A tryptophan, set in a loop with several leucines and an isoleucine, is the most distinctive residue of this site on the DUF600 domain-containing protein from Campylobacter lari. The site also includes a short strand and a helix bearing both leucines and acidic side chains. A 93-residue minibinder faces it with helices 2 and 4.

Target sequence: MKKIFEEEISILQANMLKACLKYVNYQVDVVYIYCCNEDGTLLGDYFYKINNKMYMKHKINEAFNDYSFDVSSDSQGIVLDVLLTNIEAIERLCKRCNQKIPTEMKIIYNLKTNELNINYAYQNIWSEELIKLPQHIVQNWFDELKMN

Starting binder sequence: MEELLKELEEIFEELREGAKEGIFDEEFERELNKRFIEFRRKLSEEKSEELVEEVDKRFEKALEEFDEGDKEIYYKIMDFLYQFYYQFSRLLR

Co-folded model of the target and the binder:
């Protein structure tokens, strides 16, 4: 049961990583993926570190002078579809395996070192606050990484 | 059915007006998020094949129609639309 759960969740997380990495043709140092499943709301978002600088997904071309990735909303939507599909699949997997369903997953993959770090939360992050949205959590995470 | 579709079209109209005025601040985003969440709840209670097709059609039209005006506002709006579009398509799986 637990070994099967760990194997299956890894596959779902790998799907999300592959989609985010294909978007930039693997030309980044670190990919960051935010997953939200809280209070009936699903959200997926992602951003990158390239040459020690942080870039939002729509601004990755600013890191390159002689190459241009497809940063269209359609291209981003295809990635988002993969993220949301796998976030839902993780919820179903957790239910099948009698595991707690994360409200938040922060996936960090360093392509240079091949290190994967995944941080889970199970408590409400934003839904109990009147003004806060998961998009604000993503922006705060990006800003913290940019300052450090 | 018709009430839900009208609600959805009103949300898209507010997004279009925000895009034209270059406005997509936290208050605007929060208000629209509340409306989409409530719309999703109502859709899950009343869903039918016909309603699903009509909702999908409205989203596809909205995704094609937005003007690229201010690039930062445009990307925020399109990300917002895609988040909800894919969430709605998953309600019917």
């Amino acid at each position: 049961m637990k070994k099967i759960f760990e194997e299956e969740i890894s596959i779902l997380q790998a799907n999300m990583l592959k989609a985010c990495l294909k978007y930039v043709n693997y030309q980044v140092d670190v990919v960051y993926i935010y997953c939200c499943n809280e209070d009936g709301t699903l959200l997926g978002d992602y951003f990158y570190k390239i040459n020690n600088k942080m870039y939002m997904k729509h601004k990755i071309n600013e890191a390159f002078n002689d190459y241009s990735f497809d940063v269209s909303s359609d291209s981003q939507g295809i990635v988002l579809d993969v993220l949301l599909t796998n976030i839902e699949a993780i919820e179903r997997l957790c239910k099948r395996c009698n595991q707690k369903i994360p409200t938040e997953m922060k996936i960090i993959y360093n392509l240079k070192t091949n290190e994967l770090n995944i941080n889970y939360a199970y408590q409400n992050i934003w839904s109990e606050e009147l003004i806060k949205l998961p998009q604000h959590i993503v922006q705060n995470w990006f800003d913290e990484l940019k300052m450090n | 059915m018709e009430e839900l579709l009208k609600e959805l079209e009103e949300i898209f109209e507010e997004l279009r007006e925000g895009a034209k005025e270059g406005i997509f601040d936290e208050e605007f985003e929060r208000e629209l998020n509340k409306r989409f969440i409530e719309f999703r709840r109502k859709l899950s209670e009343e869903k039918s094949e016909e309603l699903v097709e009509e909702v999908d059609k409205r989203f596809e039209k909205a995704l094609e129609e937005f003007d690229e005006g201010d690039k930062e506002i445009y990307y925020k709006i399109m990300d917002f639309l895609y988040q909800f579009y894919y969430q709605f398509s998953r309600l019917l799986r």

Every structure and binding effect here is computed, not measured. Mutations are always in the binder, and each round is built on and compared with the current lead, the best design up to that point.

Round 1 makes Q87→N in helix 4, where the glutamine lies against target L42 and hydrogen-bonds to its backbone. The modelled interaction gets much stronger, and this design becomes the current lead. Asparagine keeps both interactions, while binder Y74 gains a hydrogen bond to target S73 and binder Y82 loses one to target D74. The shorter amide may let the helix settle better against the strand, though the contacts do not explain so large a gain.

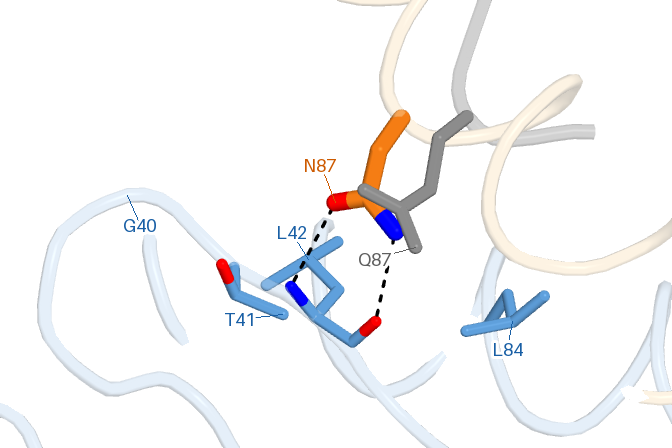
Q87→N near target T41, L42 and L84, with the old side chain gray, the new one orange and target residues blue. The close-ups each come from a single predicted structure, whose polar contacts are dashed; only those that persist from model to model count as bonds in the text.

Round 2 tries Y82→V in helix 4. The tyrosine rests on target G77, L80 and D81 and hydrogen-bonds to the G77 backbone. The variant is predicted to bind worse and is dropped. Valine only grazes target G77 and L80, so it is probably too short to fill the space between the helices.

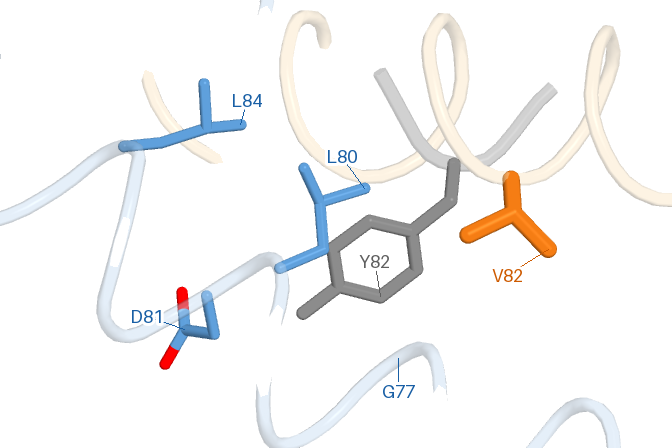
Y82→V facing target G77, L80, D81 and L84.

Round 3 introduces Q83→E, at a helix 4 glutamine that touches target L43 and L80 and bonds to the backbone of target G44. This mutation is expected to reduce affinity and is not kept. Glutamate retains those contacts and adds target L84. The likely cost is its charge, placed among leucines and close to target D45.

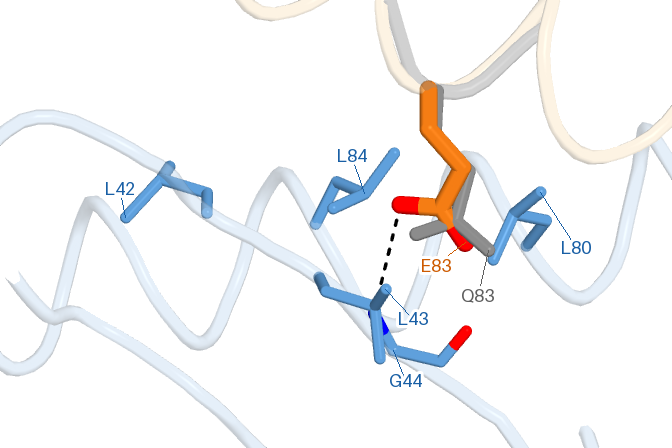
Q83→E among target L43, G44, L80 and L84.

Round 4 moves to helix 2 with N33→F, where asparagine touches only target L133. The modelled interface improves greatly, and F33 joins N87 in the current lead. The ring contacts target L43, W126, L133 and P134, and binder R30 and R40 pick up hydrogen bonds, although binder Y82 loses some contacts. Covering this hydrophobic patch with a large nonpolar side chain probably accounts for the gain.

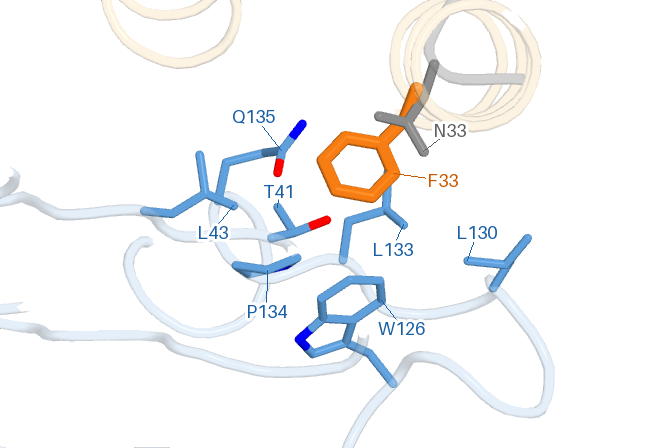
N33→F with target L43, W126, L133 and P134.

Round 5 combines R30→K/Y74→F/Y75→D. In helix 2, R30 lies along target L130 and I131 and bonds to their backbones. In helix 4, Y74 hydrogen-bonds to target S73, while Y75 touches target H58, S73 and Q76 and bonds to the backbone of target V71. The result is expected to be a weaker binder, so the current lead stands. K30 shifts to target L133 and H136, F74 touches target S73 without a hydrogen bond, and D75 only bonds to target Q76. Lost hydrogen bonds and lost ring packing could both contribute, but their shares cannot be separated.

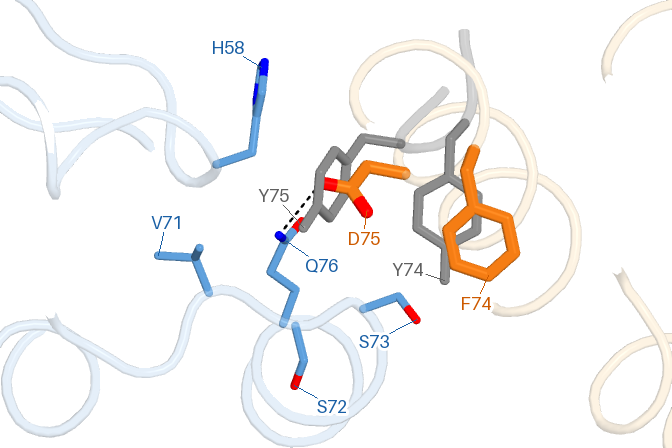
Y75→D and Y74→F near target H58, V71, S73 and Q76.

Round 6 places G22→K in a binder loop that has no lasting contact with the target. Predicted binding is about the same, and glycine stays. Lysine finds no steady partner either, presumably because the loop is too far away.

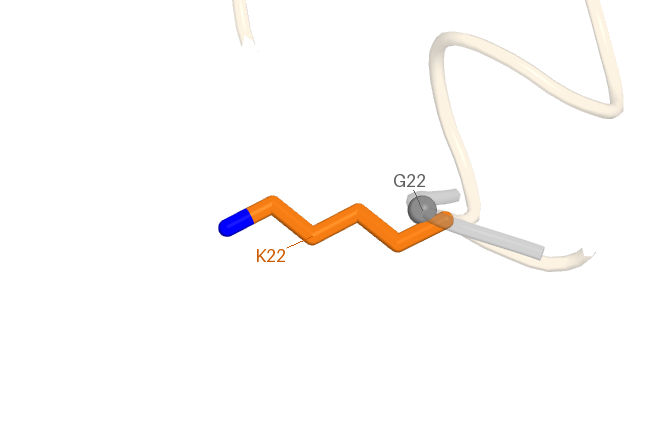
G22→K, with no target residue near enough to be drawn.

Round 7 tests R40→S/Y75→L/Q83→W. R40, in helix 2, hydrogen-bonds to target T41 and the backbones of target D39 and G40. Y75 sits against target H58, S73 and Q76, and Q83 against target L43 and L80, each also bonding to the target backbone. The design is predicted to bind far worse and is discarded. It cannot be placed reliably on the target, so its contacts are unknown. Serine and leucine probably forfeit backbone hydrogen bonds, and tryptophan may crowd the strand, but no single mutation can be blamed.

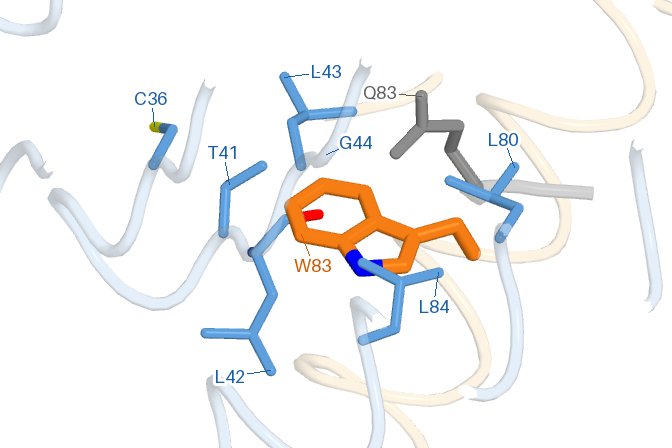
Q83→W laid onto the earlier design's pose, near target L42, L43, G44 and L80.

Round 8 makes E29→Q/K34→R/E72→D. In helix 2, E29 touches and bonds to target H136, and K34 rests on target L130. In helix 4, E72 touches and bonds to target H58 and forms a salt bridge with target K59. The modelled interaction holds roughly level, and none of the mutations is carried forward. The replacements keep the same partners, with less packing against the histidines, which suggests that similar polar groups can do these jobs.

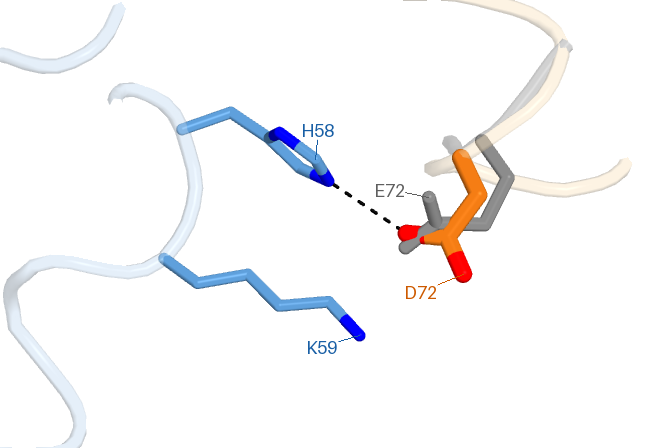
E72→D beside target H58 and K59.

Round 9 brings E45→A/Y82→W/Y86→L. E45, in helix 2, has no steady partner on the target. Y82 touches target S73 and G77 and bonds to target D74, while Y86, a turn further along, touches target L42, L84 and T85 and bonds to target E88. Together the mutations are expected to enhance affinity, and all three enter the current lead.

W82 hydrogen-bonds to target S73, including its backbone, and lies over target G77. L86 settles against target L80, D81 and L84, and A45 stays out of contact. A broad ring plausibly suits the space over a glycine, consistent with the result for valine, and leucine matches the target's own leucines. The credit nevertheless belongs to the set.

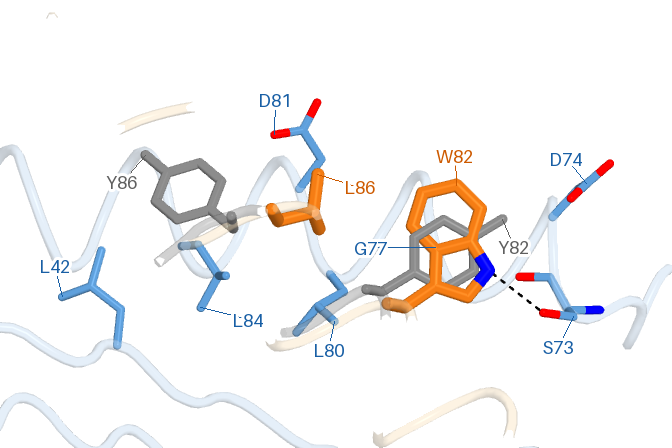
Y86→L and Y82→W along target S73, G77, L80, D81 and L84.

Round 10 reverses a charge with E26→K, at a helix 2 position that leans on target H136. Expected affinity hardly moves, and the current lead is retained. Lysine leans on the same histidine, so this contact seems indifferent to the sign of the charge.

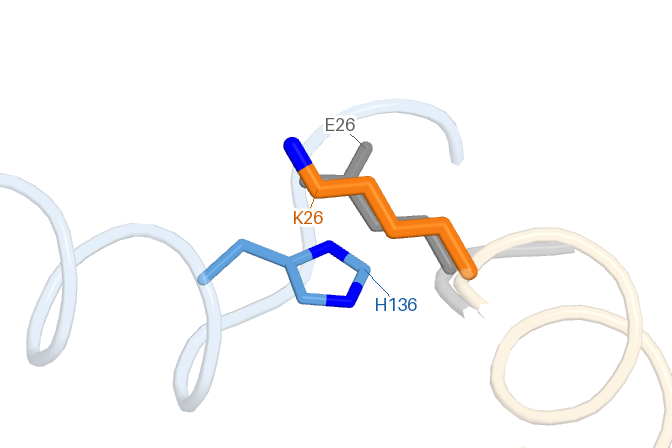
E26→K next to target H136.

Round 11 tries K34→F, replacing the lysine that touches target L130. The variant is predicted to bind about as well and is not adopted. Phenylalanine reaches target W126 and L133, but binder F33 loses target L130 and binder R30 loses target L133. A second ring may merely redistribute contacts on a patch that is already covered.

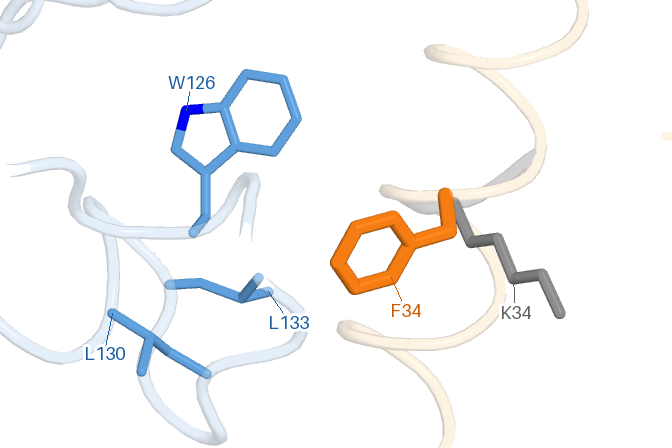
K34→F near target W126, L130 and L133.

Round 12 makes R41→K in helix 2, where arginine has no persistent target contact. The modelled interface is essentially unchanged, so R41 remains. Lysine just brushes target D39, probably too lightly to matter.

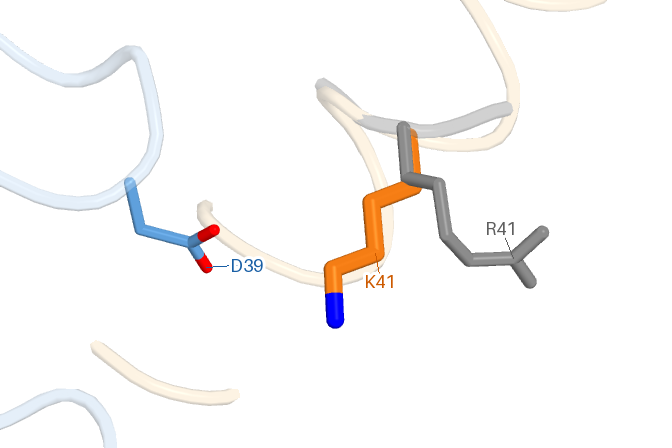
R41→K near target D39.

Round 13 introduces D79→N in helix 4. The aspartate forms a salt bridge with target K57 but also sits near the like charge of target D45. No clear change in affinity is predicted, and D79 stays. Asparagine makes only glancing contact with either residue, so the lost attraction and the relieved repulsion may cancel.

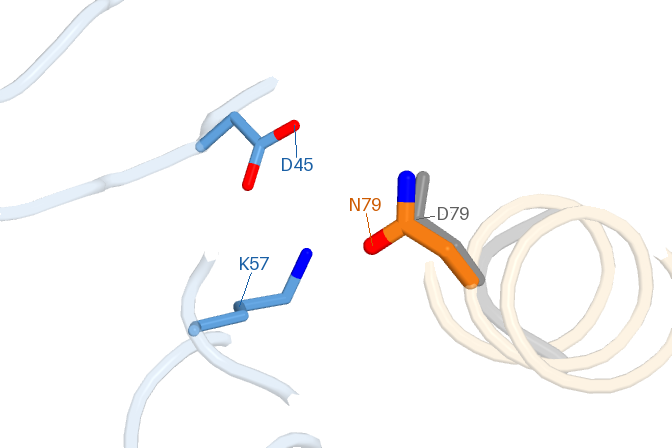
D79→N with target D45 and K57.

Round 14 takes E72→D alone, shortening the glutamate that engages target H58 and K59. The modelled interaction is about as strong as before, and the current lead stands. Aspartate gives up packing on the histidine but keeps the hydrogen bond and salt bridge, suggesting that either length of acid will serve.

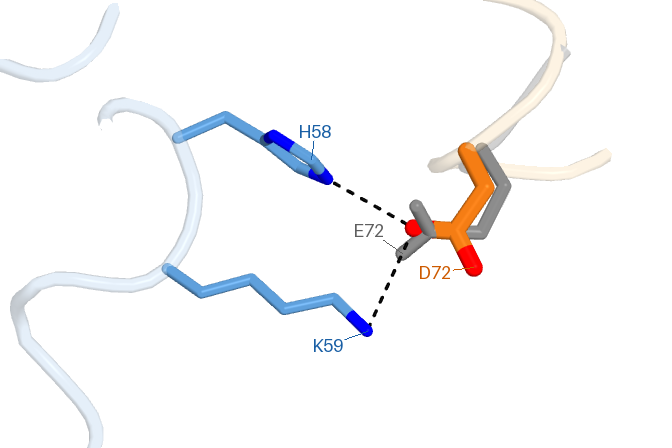
E72→D facing target H58 and K59.

Round 15 combines E26→K/E29→Q/R40→M along helix 2. Both glutamates contact target H136, while R40 lies against target G40 and bonds to its backbone. The modelled interface deteriorates sharply, and the variant is set aside. No dependable bound arrangement emerges. Suspicion falls on R40→M, since methionine cannot donate arginine's hydrogen bond, and the other mutations are tolerated in rounds 8 and 10.

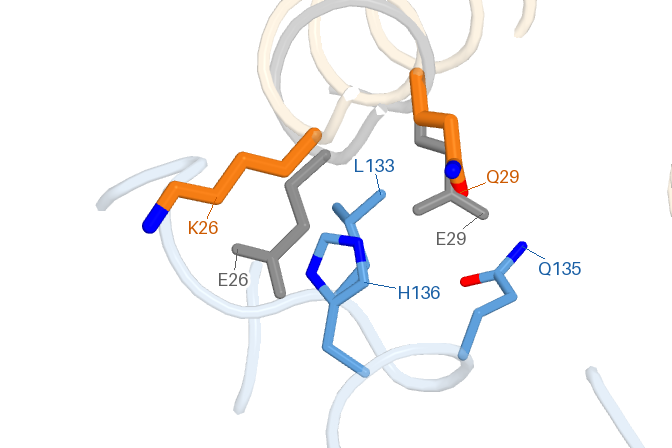
E29→Q and E26→K laid onto the earlier design's pose, near target L133, Q135 and H136.

Round 16 isolates E29→Q, at the glutamate that hydrogen-bonds to target H136. This is expected to be a comparable binder, and E29 is kept. Glutamine preserves the bond, which apparently needs no charge. That strengthens the case against R40→M in round 15, although a combined effect remains possible.

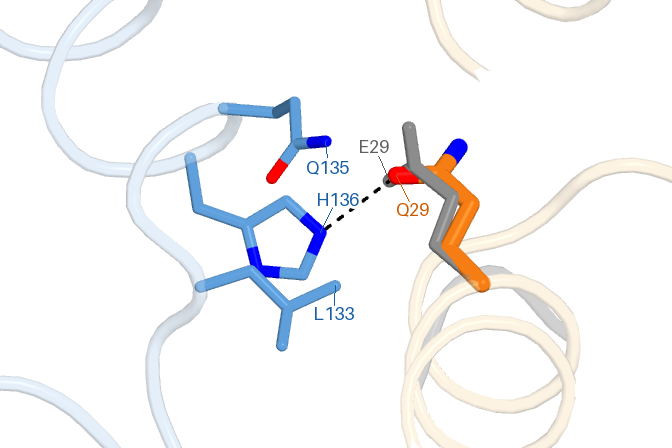
E29→Q near target L133, Q135 and H136.

Round 17 makes R90→G near the end of helix 4. The arginine forms salt bridges with target D81 and E88, bonds to target T85 and the D81 backbone, and lies on target L84. The modelled interaction gets weaker, so R90 stays. Glycine holds none of these contacts. Losing a positive partner for the acidic patch is the likely cause, and glycine may also loosen the helix.

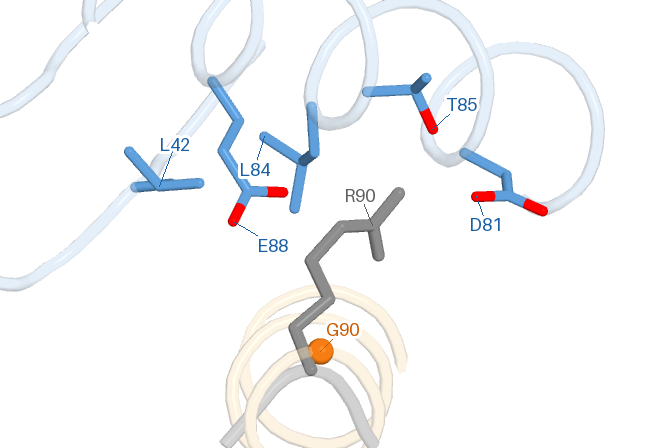
R90→G opposite target D81, L84, T85 and E88.

Round 18 tests I37→V in helix 2, where isoleucine touches target T41 and W126. Predicted binding stays much the same, and the mutation is not taken up. Valine still meets target W126, and binder F84 picks up target T41, which may offset the smaller side chain.

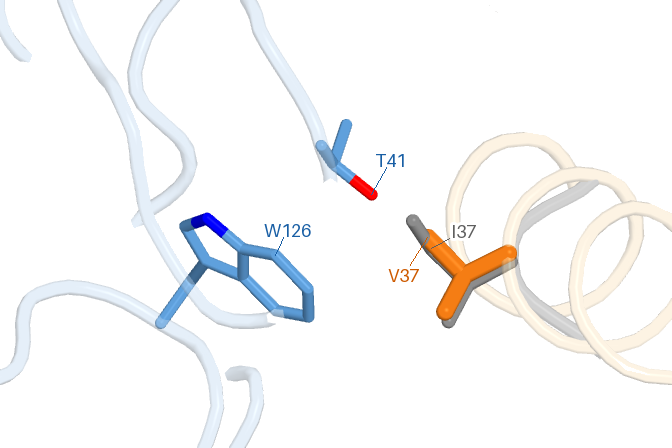
I37→V beside target T41 and W126.

The best design overall comes from round 9 and carries N33→F/E45→A/Y82→W/Y86→L/Q87→N. It is predicted to bind far better than the starting design, and its interface is modelled with confidence.

Final binder sequence: MEELLKELEEIFEELREGAKEGIFDEEFERELFKRFIEFRRKLSAEKSEELVEEVDKRFEKALEEFDEGDKEIYYKIMDFLWQFYLNFSRLLR

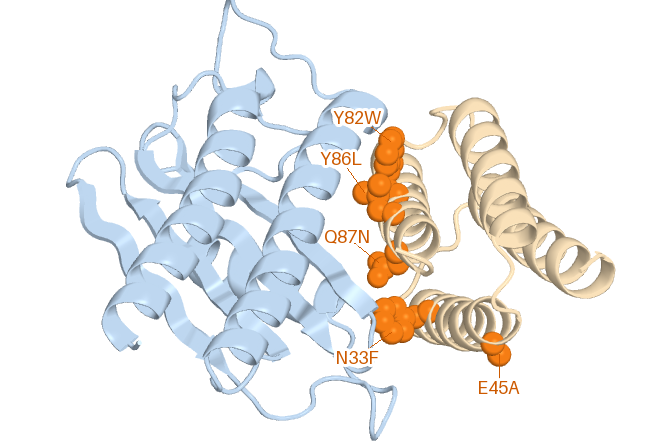
The whole final complex, with the target pale blue, the binder pale orange and the side chains that differ from the start as orange spheres.

For this target, the predictions favor nonpolar packing bordered by hydrogen bonds to the backbone. On binder helix 2, that means phenylalanine at 33 for the patch around target W126 and, judging only from combined mutations, arginine at 40 for the backbone of target G40. On helix 4, they favor neutral amides facing the target strand, glutamine at 83 and asparagine at 87, and arginine at 90 for target D81 and E88. A large aromatic belongs at 82, over target G77, and the best model pairs tryptophan there with leucine at 86.

Binder positions 22, 26, 29, 34, 37, 41, 72 and 79 accept the substitutions tried with little predicted effect. The predictions argue against a small side chain at 82, a negative charge at 83 and glycine at 90. They also suggest caution in replacing binder R40 or Y75, since every combination that removes either is predicted to bind worse.